# Nanobody mutations at the surface of a MIP18 family-like protein

The target is a bacterial MIP18 family-like domain-containing protein.

Target sequence: MASGTDTPNSAWREAVVSALLDSPDIVQVLRLTIVEDSDSKTLVVAASVACVDTLPTHVLAGALRDAKRRVEEVVGQSTVYLEPDLVRDPDRDEPATDVIVIKASD

Starting nanobody, numbered sequentially along the chain: QVQLVESGGGLVQAGGSLRLSCAASRRLPKGYTVAWFRQAPGKEREFVAKIHWGLGITTYGDSVKGRFTISRDNAEYLVYLQMDSLKPEDTAVYYCAAADWLPLSNSESDFDYWGQGTQVTVSS

Predicted structure:
């Protein structure tokens, strides 16, 4: 895991969270992990999301696919992984966020 | 693919202002990031500012924060760098660059598309 003092810009994080939540079926972003891979010039965006309870599987799959597309529109070249999780966490105002920067060889 | 052309460079007195333009050859998709870098003689290329095309999120290098402003004009496919309170230390060739993603760091290695550069000279 890369170390450093890079703090995520809250504006891009808010935009990613907003893109994920732009759905009637996703109610909260619980965790957000961003990996910047400078060698491949891309982001890996991984998130755990709380979804509406009791969604049929095909509705859930569609909601996650659409959410991935919305994130890709925001951040550009990226690989987005979404994990549906249990019920929302009312004690969490913002997702737990990790940012990892993998520096390219010079 | 996108082509970038800078313009607006020149000679300006210390304390003065100058506006650089970067013209893209086509409308940029929302996920693109456009940046300005600069290189003074004998020095490495230095990050100046970047703007995410779709979100409008801006980031500035520490040496220019508060003095420079990056902005975009979607109608003309332009990115501007407004440079105020110029100092002799700002003398450099300024390059426009673009990436088809959202770099979180300010490394030049994150950008694949580069313009030819425009000279800015700040006299005492």
């Amino acid at each position: 895991m890369a170390s450093g003092t890079d703090t995520p810009n809250s504006a891009w994080r808010e935009a990613v969270v907003s893109a994920l939540l732009d759905s009637p079926d996703i109610v909260q972003v619980l965790r957000l992990t961003i990996v910047e891979d400078s060698d491949s010039k891309t982001l890996v965006v991984a998130a755990s999301v709380a979804c509406v309870d009791t969604l049929p599987t095909h509705v859930l799959a569609g909601a996650l696919r659409d959410a991935k597309r919305r994130v890709e529109e925001v951040v550009g070249q990226s690989t987005v992984y979404l994990e549906p999780d249990l019920v929302r966490d009312p004690d969490r105002d913002e997702p737990a966020t990790d940012v990892i920067v993998i520096k390219a060889s010079d | 693919q996108v082509q970038l052309v800078e313009s607006g460079g020149g000679l300006v007195q210390a304390g003065g202002s100058l506006r650089l333009s970067c013209a893209a050859s086509r409308r940029l998709p929302k996920g693109y990031t456009v940046a300005w870098f600069r290189q003074a003689p004998g020095k490495e290329r230095e990050f100046v500012a970047k703007i995410h095309w779709g979100l409008g999120i801006t980031t500035y290098g520490d040496s220019v924060k508060g003095r420079f402003t990056i902005s975009r004009d979607n109608a003309e496919y332009l990115v501007y760098l407004q440079m105020d309170s110029l100092k002799p230390e700002d003398t450099a060739v300024y390059y426009c660059a673009a990436a088809d993603w959202l770099p979180l760091s300010n490394s030049e290695s994150d950008f694949d598309y580069w313009g030819q550069g425009t000279q800015v000279t700040v006299s005492s």

All structures here are computed rather than measured, so every effect on binding is a prediction.

## CDR3 and the target's strands

What does L104K do to the nanobody's CDR3?

Prediction: The modelled interface deteriorates sharply against the reference, the best design so far, which here is the starting nanobody. Leucine rests against target W12, E36 and L43, whereas the lysine variant cannot be placed reliably. A charge probably suits this largely hydrophobic patch poorly.

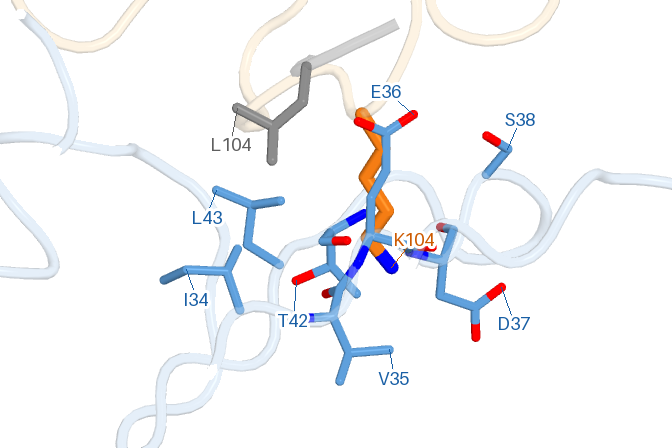
L104K, laid onto the earlier pose near target I34, E36 and L43, with the old side chain gray, the new one orange and target residues blue. Dashes in these pictures mark polar contacts in a single prediction; a bond that most other predictions lack is treated as absent in the text.

How does D110T fare in the same loop?

Prediction: This mutation is predicted to boost binding, and it joins the reference. Aspartate sits near target E36, another negative charge. Threonine likely relieves that repulsion and touches target S38, while binder L104 gains contact with target I34.

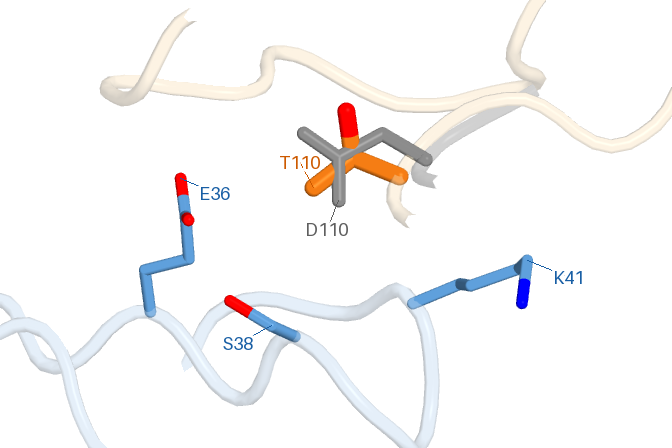
D110T beside target E36, S38 and K41.

What about L102P and L104F together?

Prediction: Modelled binding is essentially unchanged, and the reference stays. Proline has no amide hydrogen, and the backbone hydrogen bond to target V75 goes, but its ring meets target W12, L43 and V75. Phenylalanine keeps leucine's contacts and extends to target V101. Gains and losses may cancel.

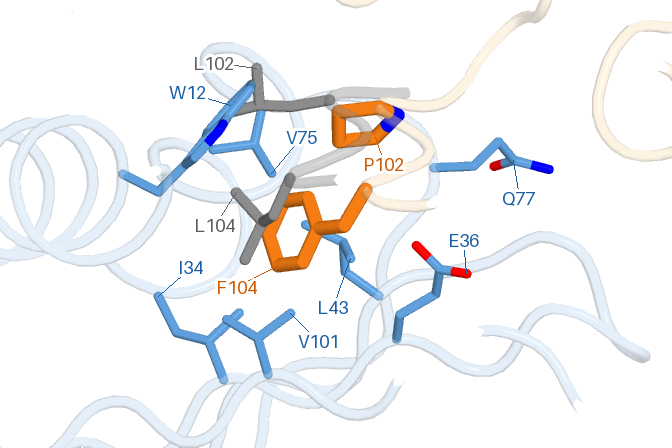
L102P and L104F among target W12, I34, L43, V75 and V101.

## CDR2 and the middle of CDR3

Does T59V matter in CDR2?

Prediction: The modelled interface holds level, so threonine remains. It touches target D6, while the similarly shaped valine finds no lasting partner. That contact appears to count for little.

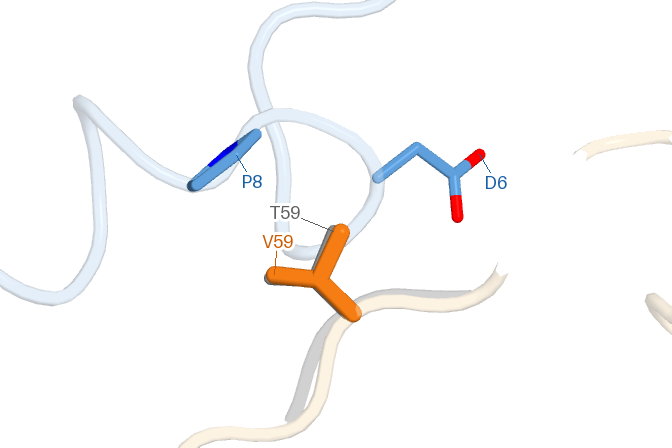
T59V near target D6 and P8.

What happens with L104G?

Prediction: This step is predicted to diminish binding severely and is dropped. Glycine keeps the backbone hydrogen bond to target E36 but gives up leucine's packing against target W12, I34 and L43. The backbone bond alone seems insufficient.

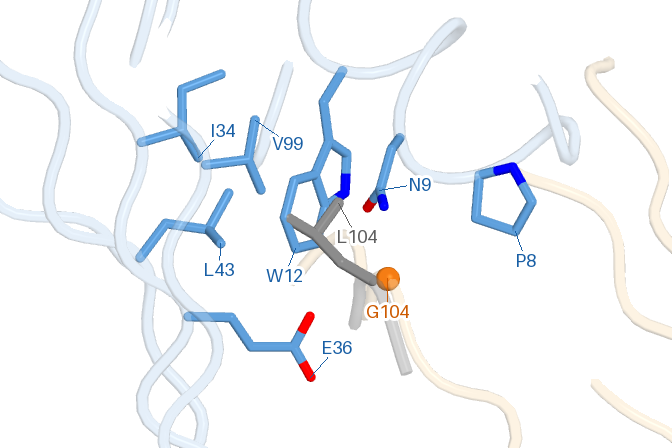
L104G facing target W12, I34, E36 and L43.

And W101L, also in CDR3?

Prediction: The modelled interface deteriorates badly, so tryptophan stays. Its broad ring spans target E36, K41, T42, L43, G76 and Q77, and it hydrogen-bonds to the K41 backbone. With leucine, no dependable binding arrangement emerges, suggesting that hydrophobicity alone is not enough here.

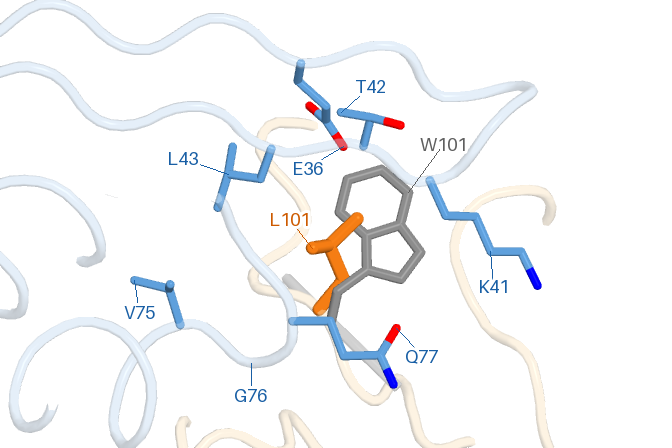
W101L among target K41, T42, L43 and Q77.

What follows from H52G in CDR2?

Prediction: Predicted binding diminishes greatly, and the mutation is discarded. Histidine hydrogen-bonds to the backbone of target V74, near the end of a helix, while glycine makes no consistent contact. Binder T110 also leaves target S38, so the histidine may help position the whole nanobody.

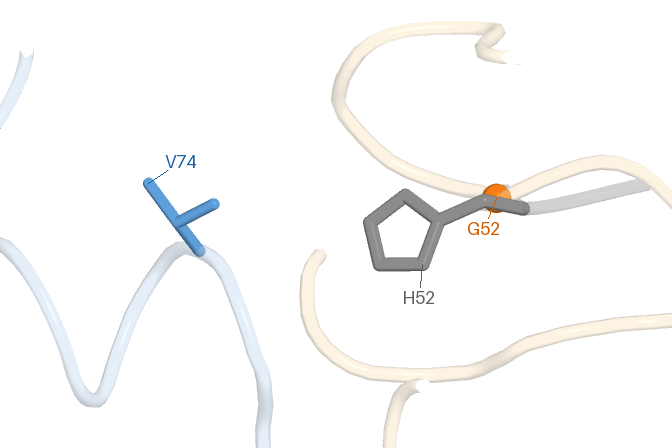
H52G next to target V74.

How does L102M change things?

Prediction: The modelled interface improves, and methionine is carried forward. It retains the packing and backbone hydrogen bond at target V75 and adds target W12 and L43, which binder H52 complements with its own new W12 contact. The longer, flexible side chain plausibly fills this hydrophobic space more fully.

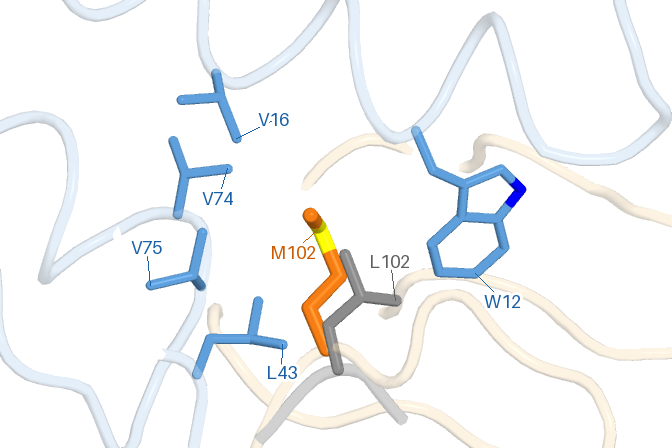
L102M among target W12, V16, L43, V74 and V75.

## The CDR loops around target K41 and E73

What does G31L do in CDR1?

Prediction: It is predicted to diminish binding, so glycine stays. Glycine only grazes target residues 73 to 76, while leucine presses against G76. Binder K50 gains a hydrogen bond to target N9, but binder D100 and W101 lose contacts with target Q77, and binder M102 leaves target L43. The added bulk may displace CDR3.

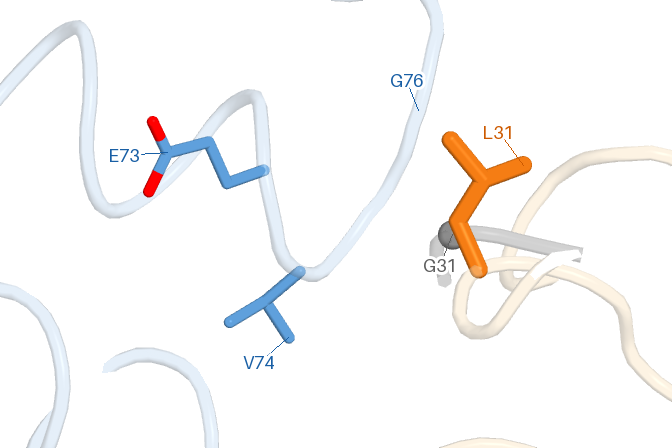
G31L beside target E73, V74 and G76.

How do P103K and D112E fare in CDR3?

Prediction: The modelled interface deteriorates steeply, and neither is kept. In the reference, proline brushes target W12 and E36, and aspartate forms a salt bridge with target K41. The variant has no trustworthy placement. Losing proline's rigidity or lengthening the acidic side chain could be responsible.

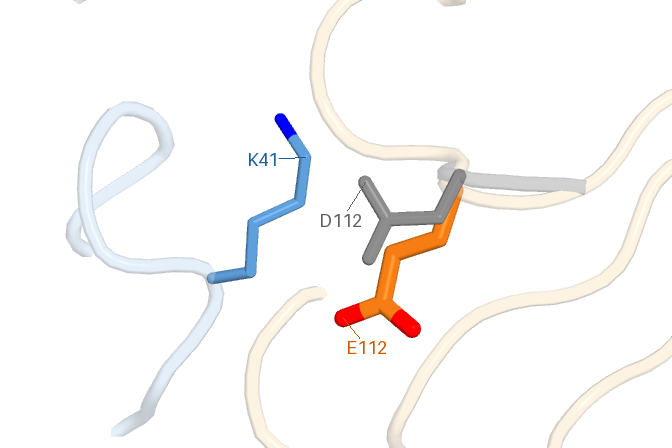
D112E, laid onto the earlier pose beside target K41.

What is the effect of W101K?

Prediction: Modelled binding diminishes, and the reference stands. Lysine still reaches target L43, G76 and Q77 and bonds to the target K41 backbone, but covers less than tryptophan. Binder D112 also loses its salt bridge. Lysine's reach may explain why it costs less than leucine did, though neither replaces the ring.

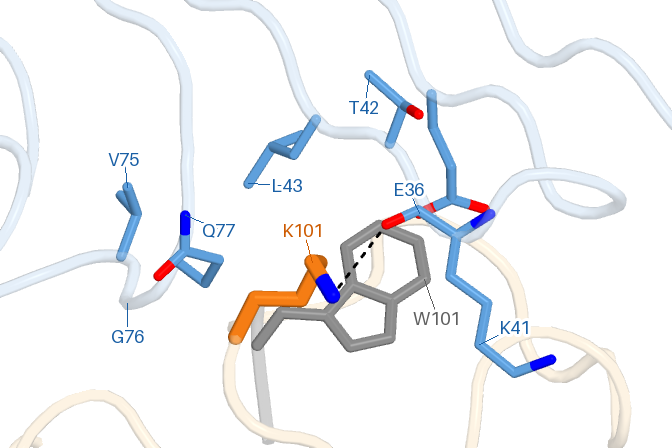
W101K near target K41, L43, G76 and Q77.

What if I51K in CDR2 accompanies L104I?

Prediction: The pair is predicted to diminish binding and is set aside. Position 51 goes from skimming target W12 to no stable contact. At 104, isoleucine keeps target W12 and the E36 backbone bond but loses I34, and binder H52 slips off W12. Either the altered branching or the new charge could account for the result.

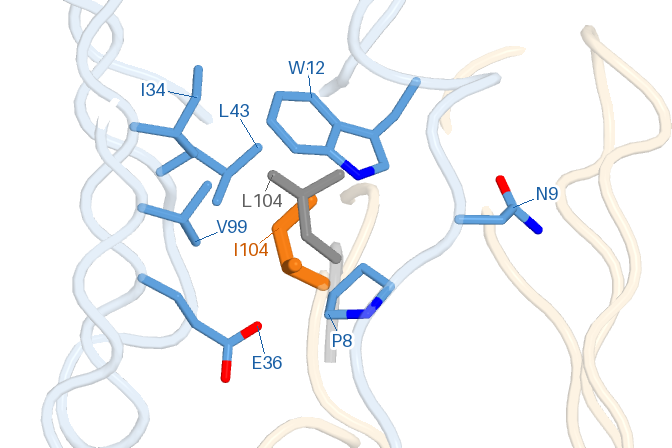
L104I near target W12, I34 and E36.

What comes of Y32S in CDR1 with F111N in CDR3?

Prediction: Together they improve the modelled interface, and both enter the reference. Position 32 has no sustained target contact before or after, and 111 stays just at the edge of target K41. Binder G31 gains a backbone hydrogen bond with target E73, while binder D112 loses its salt bridge. The contacts do not clearly explain the gain, though the loops may settle differently.

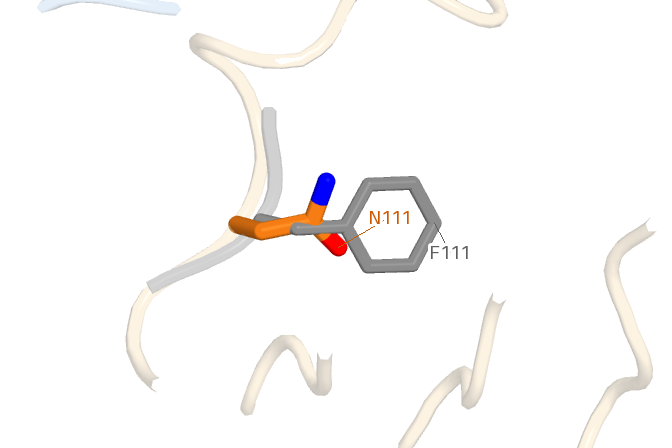
F111N, with no target residue close enough to be drawn.

Does K30S make a difference in CDR1?

Prediction: Predicted binding is about the same, and lysine is retained. Its salt bridge and packing with target E73 give way to a serine hydrogen bond with that residue's backbone. Either polar contact seems adequate.

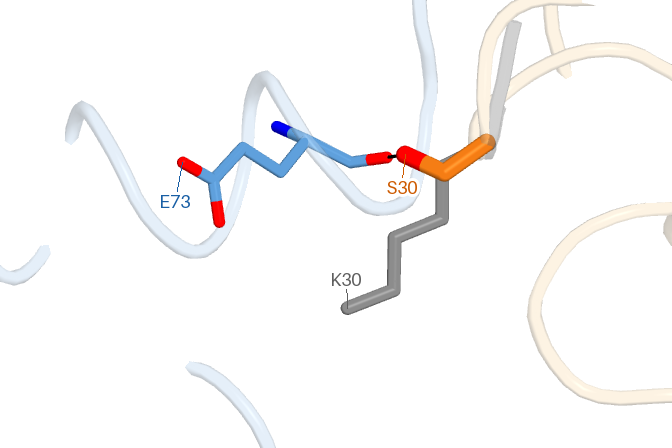
K30S beside target E73.

## Around target W12 and E36

How does the nanobody respond to M102Q with N106K?

Prediction: The modelled interface deteriorates heavily, so both are rejected. Glutamine loses methionine's hold on target W12, L43 and V75, and binder T33 and K50 also leave W12. Neither residue at 106 engages the target steadily. A polar amide in a hydrophobic site is the likelier cause, although it is not tested alone.

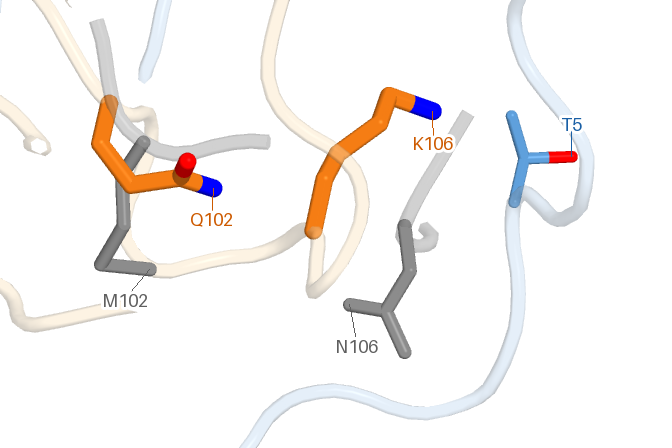
M102Q and N106K near target T5, with the old binder laid onto the new pose.

What about I57V in CDR2 plus S105R in CDR3?

Prediction: These mutations are predicted to diminish binding substantially and are not adopted. Arginine trades serine's side-chain hydrogen bond to target E36 for a salt bridge and reaches target S38 and V101. The shorter valine keeps target A11 but loses W12, as do binder T33, H52 and T59. The losses around W12 may outweigh the new contacts, and either mutation could drive them.

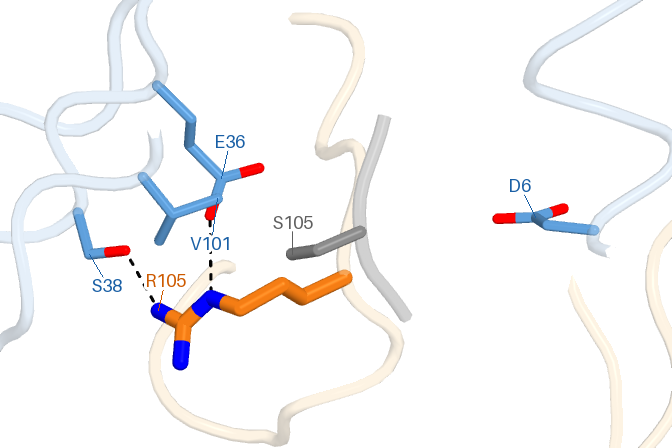
S105R near target E36, S38 and V101.

Where do M102G and S109M lead?

Prediction: Modelled binding diminishes drastically, leaving the reference in place. Glycine preserves the backbone bond with target V75 but none of methionine's packing. At 109, a backbone hydrogen bond to target K41 is replaced by contact with target A104, and CDR1 lets go of target E73. Emptying the hydrophobic site probably hurts, but both mutations may contribute.

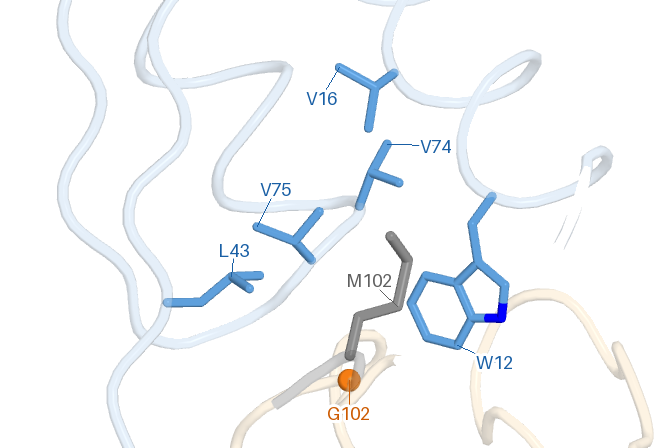
M102G facing target W12, L43 and V75.

What happens when L104D is paired with T110I?

Prediction: The modelled interface deteriorates by a wide margin, and neither is carried forward. Aspartate keeps the backbone bond to target E36, touches target N9 and forms a salt bridge with target R13, but abandons leucine's contacts with target I34 and V99. Isoleucine meets target S38, which threonine only skirts in this reference, and binder S109 loses its bond to target K41. The result fits a hydrophobic preference at 104, though T110I could share responsibility.

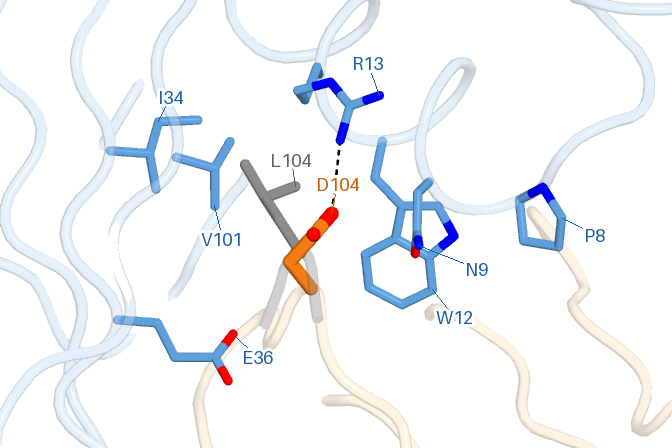
L104D near target N9, R13, I34 and E36.

## The interface as a whole

The best design combines Y32S, L102M, D110T and F111N. It is predicted to bind far better than the starting nanobody, and its interface is modelled with confidence.

Final sequence: QVQLVESGGGLVQAGGSLRLSCAASRRLPKGSTVAWFRQAPGKEREFVAKIHWGLGITTYGDSVKGRFTISRDNAEYLVYLQMDSLKPEDTAVYYCAAADWMPLSNSESTNDYWGQGTQVTVSS

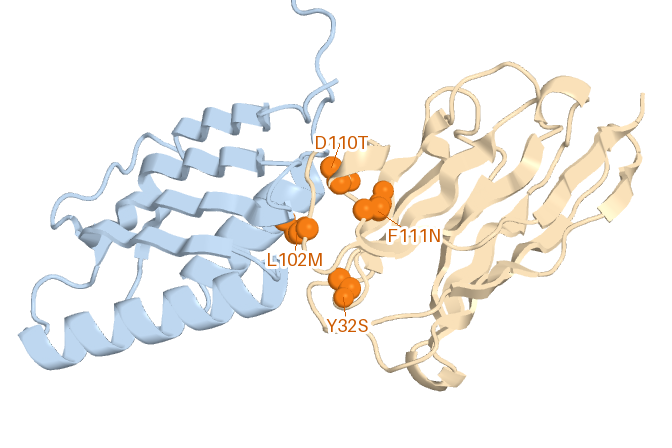
The final complex, with the target pale blue, the binder pale orange and side chains that differ from the start as orange spheres.

The predictions favor a hydrophobic core built on CDR3. Binder position 101 prefers tryptophan across target K41, T42, L43 and Q77. Position 102 does best with methionine among target W12, L43 and V75. Position 104 suits leucine near target I34, with phenylalanine tolerated alongside L102P.

Around that core, the models favor histidine at binder 52 for its bond to the target V74 backbone, and a neutral threonine over aspartate at 110, near target E36. The best design also surrounds target W12 with binder T33, K50, H52, I57 and T59, and makes backbone hydrogen bonds to target E36, K41, E73, V75 and Q77.

The predictions argue against glycine or charge at binder 104, replacing binder W101 with leucine or lysine, removing the side chain at 52, and adding bulk at 31. Glycine and glutamine at 102 also look unfavorable, though each appears only in a pair. Salt bridges seem secondary: those to target K41 and E73 can go without a predicted net penalty, and new ones do not rescue designs that lose hydrophobic packing.